User: What surface does this nanobody cover on its target, an MmcQ/YjbR family DNA-binding protein from Bacteroidota?

Target: MDIEAARTTTLAHFVAEEYDHFGRIAYRIPPKKAGGKPGRTFLTLWPDTGYAVLMLDADLQAGLLDHPSGAFGPHPSKWGAKGATIMLLEKVNVKIFHEAVGIAHAHAKR

Starting nanobody: QVQLVESGGGLVQPGGSLRLSCAASRSLTDSDHVGWYRQAPGKERESVASHYDEREIVYADSVKGRFTISRDNAKNTVYLQMNSLKPEDTAVYYCTTLYLDTSEQSWGQGTQVTVSS

This is the structural model for those sequences.
């Protein structure tokens, strides 16, 4: 799937706030109350590279690295060692995307 | 907690250059994200240049080839070199950082850049 489909799927299925995060399209848990502090970011979309980054912990990341799609890998920075996980959008359909983002969304709410 | 102080703004003629600096009160590492945003009157704040870790730099299309972000972690300082300035570049420029350990984004108070004859 592409970046626009990823944006549409995320906003249609998850309670999230879209924002600009260092020039990337990003999604965070909305504030509990209007004007309150927003929650954690769980997903970023990278238009120039055509991938997404899931903000996971190391245990949740490990569960995705074995996915049969071959779409998932740790981010190459130290953020990857903490659980930041690349998802190759060209290797996922809407169902796989929804399931993976659901894991990250649930993690951000804890 | 983290304080960011921008400097180097001012009035400059079209085609001129400015170098913005951002001093961070806390040590920066190569894993910390740094960036520059700007806000013109009546417009939303927009990303100008972003430096993710040591490998990934992103520029807004409107500044590609004219602006260069850099950082000196030994001095806890982020830079924006702005060349070939245009009136459209007139804005308040903000430095921002995201530290790996806290995952909290910090913002400076901004520095004015005015490009005018």
């Amino acid at each position: 799937m592409d970046i626009e489909a990823a944006r549409t799927t995320t906003l249609a299925h998850f309670v999230a706030e879209e924002y600009d995060h260092f020039g990337r399209i990003a999604y965070r848990i909305p504030p509990k109350k209007a004007g309150g502090k927003p929650g954690r970011t769980f997903l970023t979309l990278w238009p120039d590279t055509g991938y997404a980054v899931l903000m996971l912990d190391a245990d949740l990341q490990a569960g995705l690295l074995d996915h049969p799609s071959g779409a998932f890998g740790p981010h190459p920075s130290k953020w990857g060692a903490k659980g930041a996980t690349i998802m190759l959008l060209e290797k996922v359909n809407v169902k796989i995307f929804h399931e993976a983002v659901g894991i990250a969304h649930a993690h951000a709410k804890r | 907690q983290v304080q960011l102080v921008e400097s180097g703004g001012g009035l400059v003629q079209p085609g001129g250059s400015l170098r913005l600096s951002c001093a961070a009160s806390r040590s920066l590492t190569d894993s910390d994200h740094v960036g520059w945003y700007r806000q013109a009157p009546g417009k939303e704040r927009e990303s100008v240049a972003s430096h993710y870790d040591e490998r990934e730099i992103v520029y807004a299309d409107s500044v590609k080839g004219r602006f260069t972000i850099s950082r000196d972690n030994a001095k806890n300082t982020v830079y924006l070199q702005m060349n070939s300035l245009k009136p459209e570049d007139t804005a308040v420029y903000y430095c921002t950082t995201l530290y790996l350990d806290t995952s909290e984004q910090s913002w400076g108070q901004g520095t004015q850049v005015t490009v005018s004859s």

Expert: It covers an aromatic patch formed by the target's Phe22, Trp46 and Trp79, bordered by charged residues such as Asp20, Arg24, Lys78 and Lys82. Numbering runs sequentially along each chain, without an antibody scheme. All structures and outcomes here are computed predictions, untested by experiment.

User: What does p.Glu56Phe/p.Leu98Trp/p.Tyr99Asn do to the nanobody?

Expert: It is predicted to be advantageous and becomes the parent sequence. In CDR2, Phe56 gives up glutamate's hydrogen bond to target Tyr51, keeps Trp46 and adds His75 and Pro76. In CDR3, Leu98 touches target Phe22 and Trp79, whereas the larger Trp98 lies against His21, Phe22, Thr41 and Met55 and hydrogen-bonds to Tyr19. Position 99 makes little contact either way. The pose also shifts, and no single replacement can take the credit.

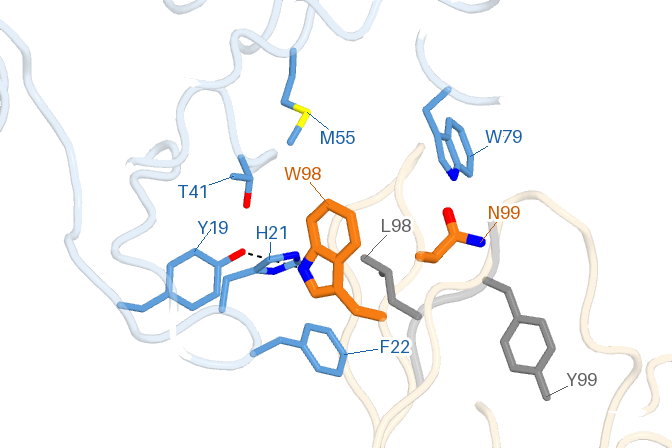
p.Leu98Trp/p.Tyr99Asn near target Tyr19, His21 and Phe22, with old side chains gray, new ones orange and target residues blue. Only one of the repeated predictions is pictured each time, with dashes for its possible hydrogen bonds; the text counts only contacts that most of the models share.

User: And p.His33Ala, in CDR1?

Expert: This variant is expected to be a much stronger binder and is carried forward. Alanine touches target Phe22 and Trp79 just as histidine does, while binder Tyr52 gains a hydrogen bond to target His21. Perhaps a rigid, polar ring fits poorly between the two aromatics.

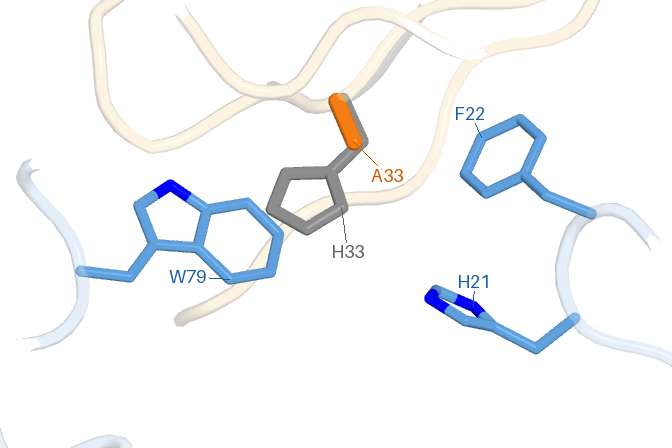
p.His33Ala beside target His21, Phe22 and Trp79.

User: What about p.Gly35Lys?

Expert: It is predicted to be severely damaging. This CDR1 glycine only grazes target Phe22, and with lysine no reliable binding arrangement emerges. A long, charged side chain probably has no room there.

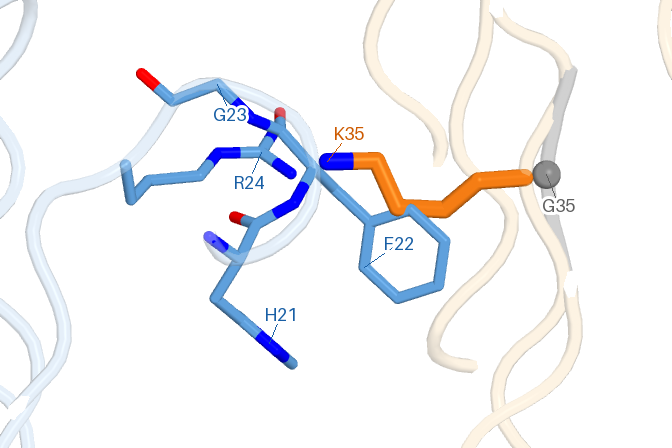
p.Gly35Lys overlaid on the parent's pose, near target Phe22 and Arg24.

User: How does p.Val34Ser/p.Asp53Ser/p.Val58Ile fare?

Expert: The combination is predicted to be strongly deleterious, and its placement is uncertain. In the parent, Val34 brushes target Phe22, Val58 touches Arg24, and Asp53 meets Ser77 and hydrogen-bonds to the Lys78 backbone. Losing that bond or disturbing the nanobody's fold could matter, but the three effects cannot be separated.

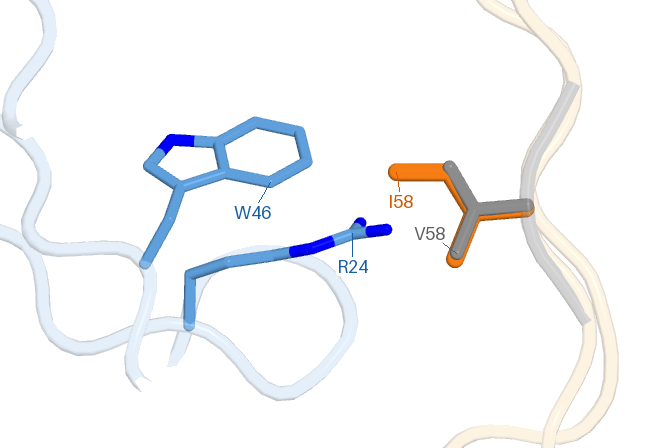
p.Val58Ile overlaid on the parent's pose, near target Arg24 and Trp46.

User: What happens with p.Glu54Val in CDR2?

Expert: A much weaker binder is expected. Neither residue holds a steady target contact, and the distant binder Ser103 stops resting against target Thr41. The contacts do not explain so large a change, though removing a negative charge near target Lys78 may contribute.

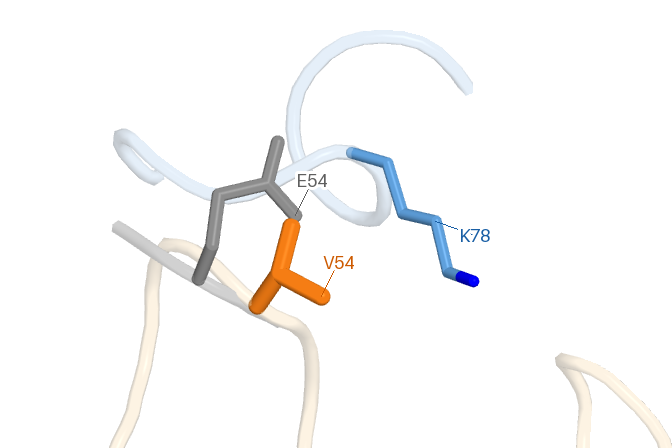
p.Glu54Val near target Lys78.

User: And p.Gly35Val?

Expert: This is predicted to be highly damaging, with no dependable pose. Valine is uncharged and fairly small, so crowding near target Phe22 seems a better explanation at this position than charge.

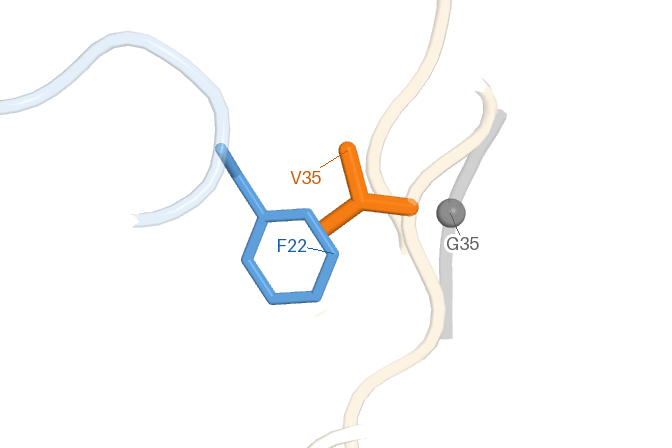
p.Gly35Val overlaid on the parent's pose, beside target Phe22.

User: What comes of p.Ser50Ala/p.Phe56Tyr/p.Ser103Tyr?

Expert: The variant is expected to bind far more weakly. Tyr56 keeps phenylalanine's contacts and adds a hydrogen bond to target Tyr51. However, Ala50 in CDR2 loses serine's bond to target Arg24, and Tyr103 in CDR3 loses serine's bond to the Thr41 backbone. Those losses may outweigh the gain, though none is isolated here.

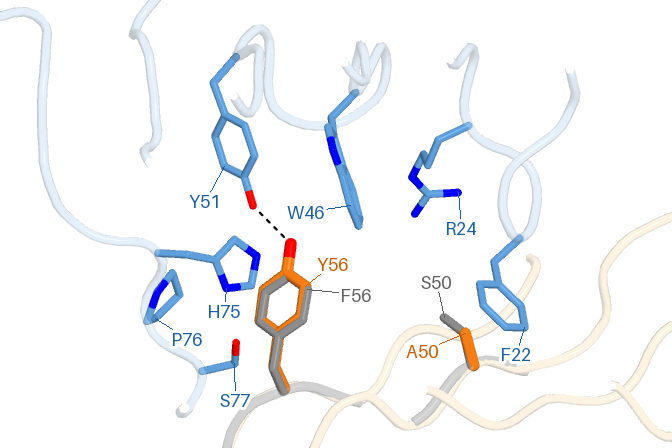
p.Ser50Ala/p.Phe56Tyr with target Phe22, Arg24, Trp46 and Tyr51.

User: What about p.Ser31Ile/p.Ala33Leu/p.Gly35Ser, all in CDR1?

Expert: Together they are predicted to be very deleterious. Ile31 touches target Lys82 but cannot hydrogen-bond to it as serine does. Leu33 keeps target Trp79 but loses Phe22, and Ser35 makes no lasting contact. Binder Ser50 also leaves Phe22, suggesting a poorer fit around that ring, without showing which replacement is responsible.

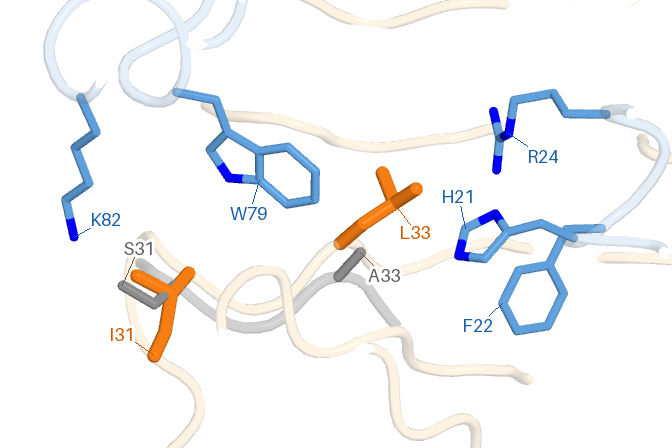
p.Ser31Ile/p.Ala33Leu near target Phe22, Trp79 and Lys82.

User: What does the reversion p.Phe56Glu do?

Expert: It is predicted to be neutral, so the parent keeps phenylalanine. Glutamate still reaches target Trp46 and His75, while losing Pro76 and Ser77. The ring appears dispensable, which suggests that the earlier gain owes more to the CDR3 replacements.

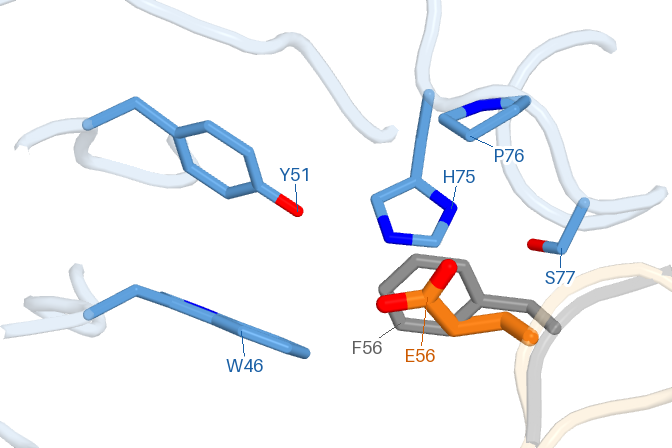
p.Phe56Glu beside target Trp46, His75, Pro76 and Ser77.

User: And p.Ser50Leu?

Expert: The prediction is severe damage, with no convincing complex. Ser50 sits against target Phe22 and hydrogen-bonds to Arg24. Leucine cannot make that bond and is probably too bulky for the space.

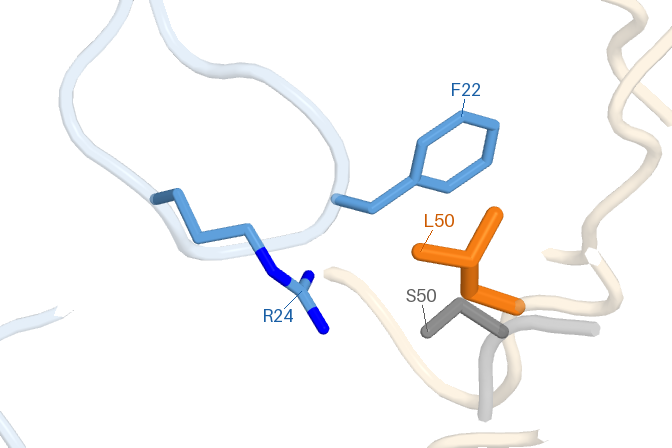
p.Ser50Leu near target Phe22 and Arg24.

User: How about p.Gly35Tyr?

Expert: It is expected to be a far weaker binder. Tyrosine leans on target Phe22, which glycine hardly reaches, but binder Ala33 and Ser47 lose contact with that ring, and binder Tyr37 stops resting against target Asp20. The new side chain seems to displace its neighbors from the target.

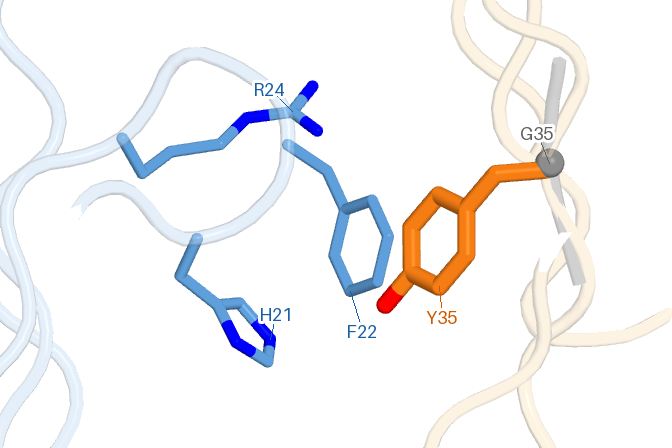
p.Gly35Tyr beside target His21, Phe22 and Arg24.

User: What is the effect of p.Ala33Met?

Expert: It is predicted to be beneficial, and this variant becomes the parent sequence. Methionine retains target Phe22 and Trp79 and extends to His21. Binder Tyr52 loses its hydrogen bond to His21 but gains contact with His75, and binder Val58 regains target Trp46. Smallness is therefore unlikely to be alanine's whole advantage over histidine: a flexible, nonpolar chain may simply fit these rings better.

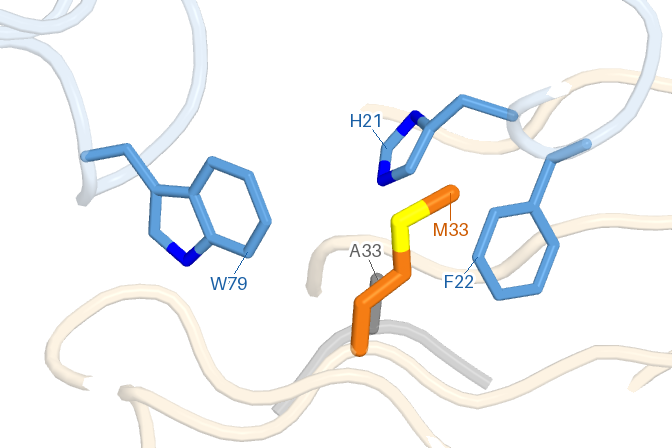
p.Ala33Met among target His21, Phe22 and Trp79.

User: And p.Arg55Asp, in CDR2?

Expert: It is predicted to be tolerated, without a gain, so arginine stays. Arg55 only skims target Pro76, Ser77 and Lys78, and aspartate has no persistent contact. Even reversing the charge seems to matter little at this edge.

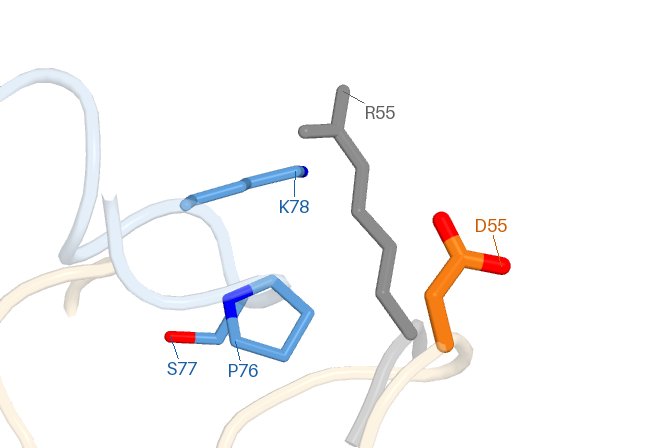
p.Arg55Asp near target Pro76, Ser77 and Lys78.

User: What about p.Arg55Gly?

Expert: Predicted binding is essentially unchanged, and the parent sequence stands. Glycine makes no stable contact, and binder Glu54 loses the salt bridge it has with target Lys78 in this parent. That bridge alone is thus an unlikely explanation for the sensitivity of position 54.

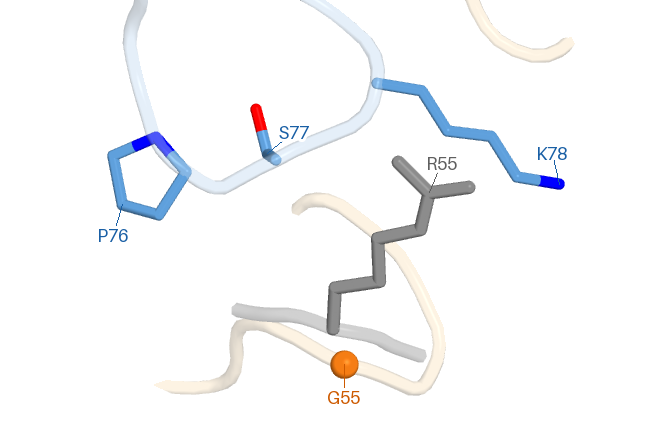
p.Arg55Gly near target Pro76, Ser77 and Lys78.

User: How does p.Gly35Ser/p.Asp53Gln/p.Leu100Val do?

Expert: It is predicted to be strongly deleterious, leaving no trustworthy pose. It alters Asp53, which bonds to the target's Lys78 backbone, and shortens CDR3's Leu100, which lies against target Trp79 and Lys82. Filling position 35 could suffice, given the other variants there, but the blame cannot be assigned.

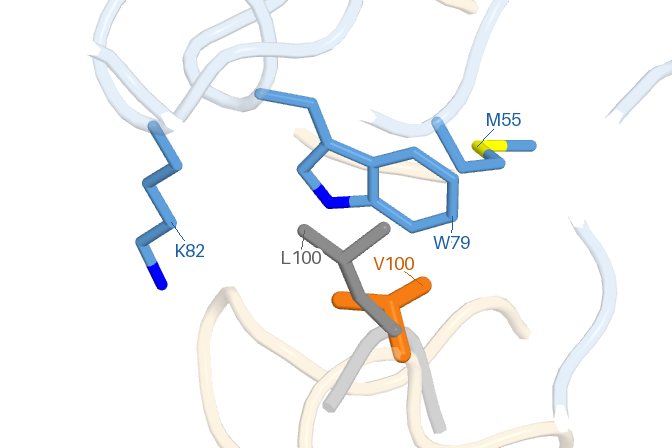
p.Leu100Val overlaid on the parent's pose, near target Met55, Trp79 and Lys82.

User: And p.Ser103Leu?

Expert: This is expected to be a weaker binder. Leucine preserves the contact with target Arg40 but loses serine's hydrogen bond to the Thr41 backbone. Tyrosine loses the same bond, so a small, polar residue probably suits this spot.

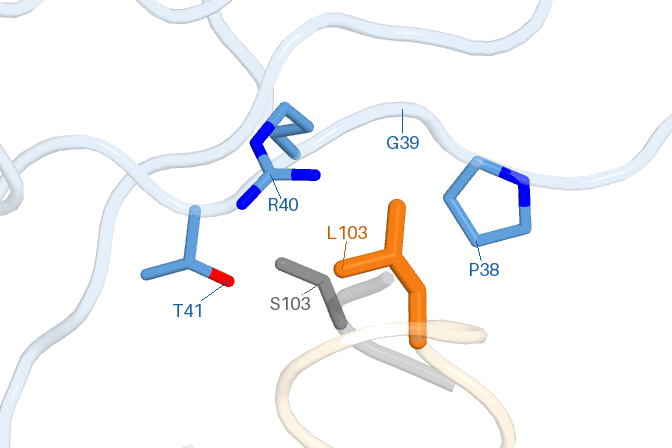
p.Ser103Leu beside target Arg40 and Thr41.

User: Which design is best overall?

Expert: The variant carrying p.His33Met/p.Glu56Phe/p.Leu98Trp/p.Tyr99Asn relative to the start. It is predicted to be a much stronger binder than the starting nanobody, and its interface is modelled with confidence.

Final nanobody: QVQLVESGGGLVQPGGSLRLSCAASRSLTDSDMVGWYRQAPGKERESVASHYDERFIVYADSVKGRFTISRDNAKNTVYLQMNSLKPEDTAVYYCTTWNLDTSEQSWGQGTQVTVSS

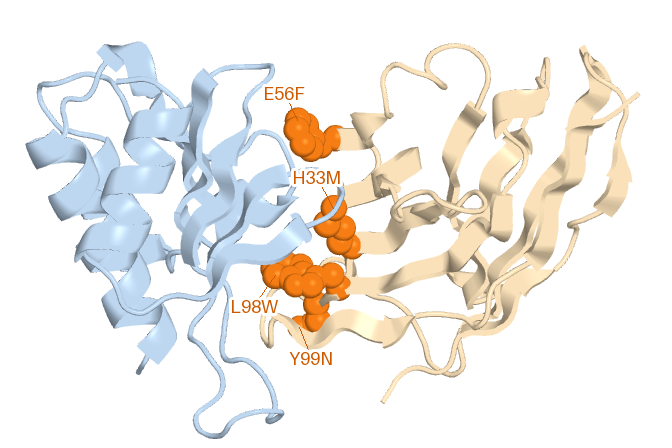
The whole final complex, with the target pale blue, the binder pale orange and side chains differing from the start as orange spheres.

User: What does this target want from a binder?

Expert: The predictions favor a close, largely nonpolar fit around the target's Phe22 and Trp79. On the binder, that means flexible methionine at 33, ahead of alanine and well ahead of histidine, with glycine at 35 leaving room. Trp98 and Leu100 extend this surface, although neither is assessed alone, and Tyr52 covers target Trp46, His75 and Trp79.

Polar contacts surround that center. Binder Tyr37 hydrogen-bonds to target Asp20, Ser31 to Lys82 and Ser103 to the Thr41 backbone, while the acidic Asp30, Asp53 and Glu54 gather around target Lys78. Position 55 is permissive, and 56 accepts phenylalanine or glutamate.

The predictions argue against adding a side chain at 35, placing leucine at 50 or 103, and putting valine at 54.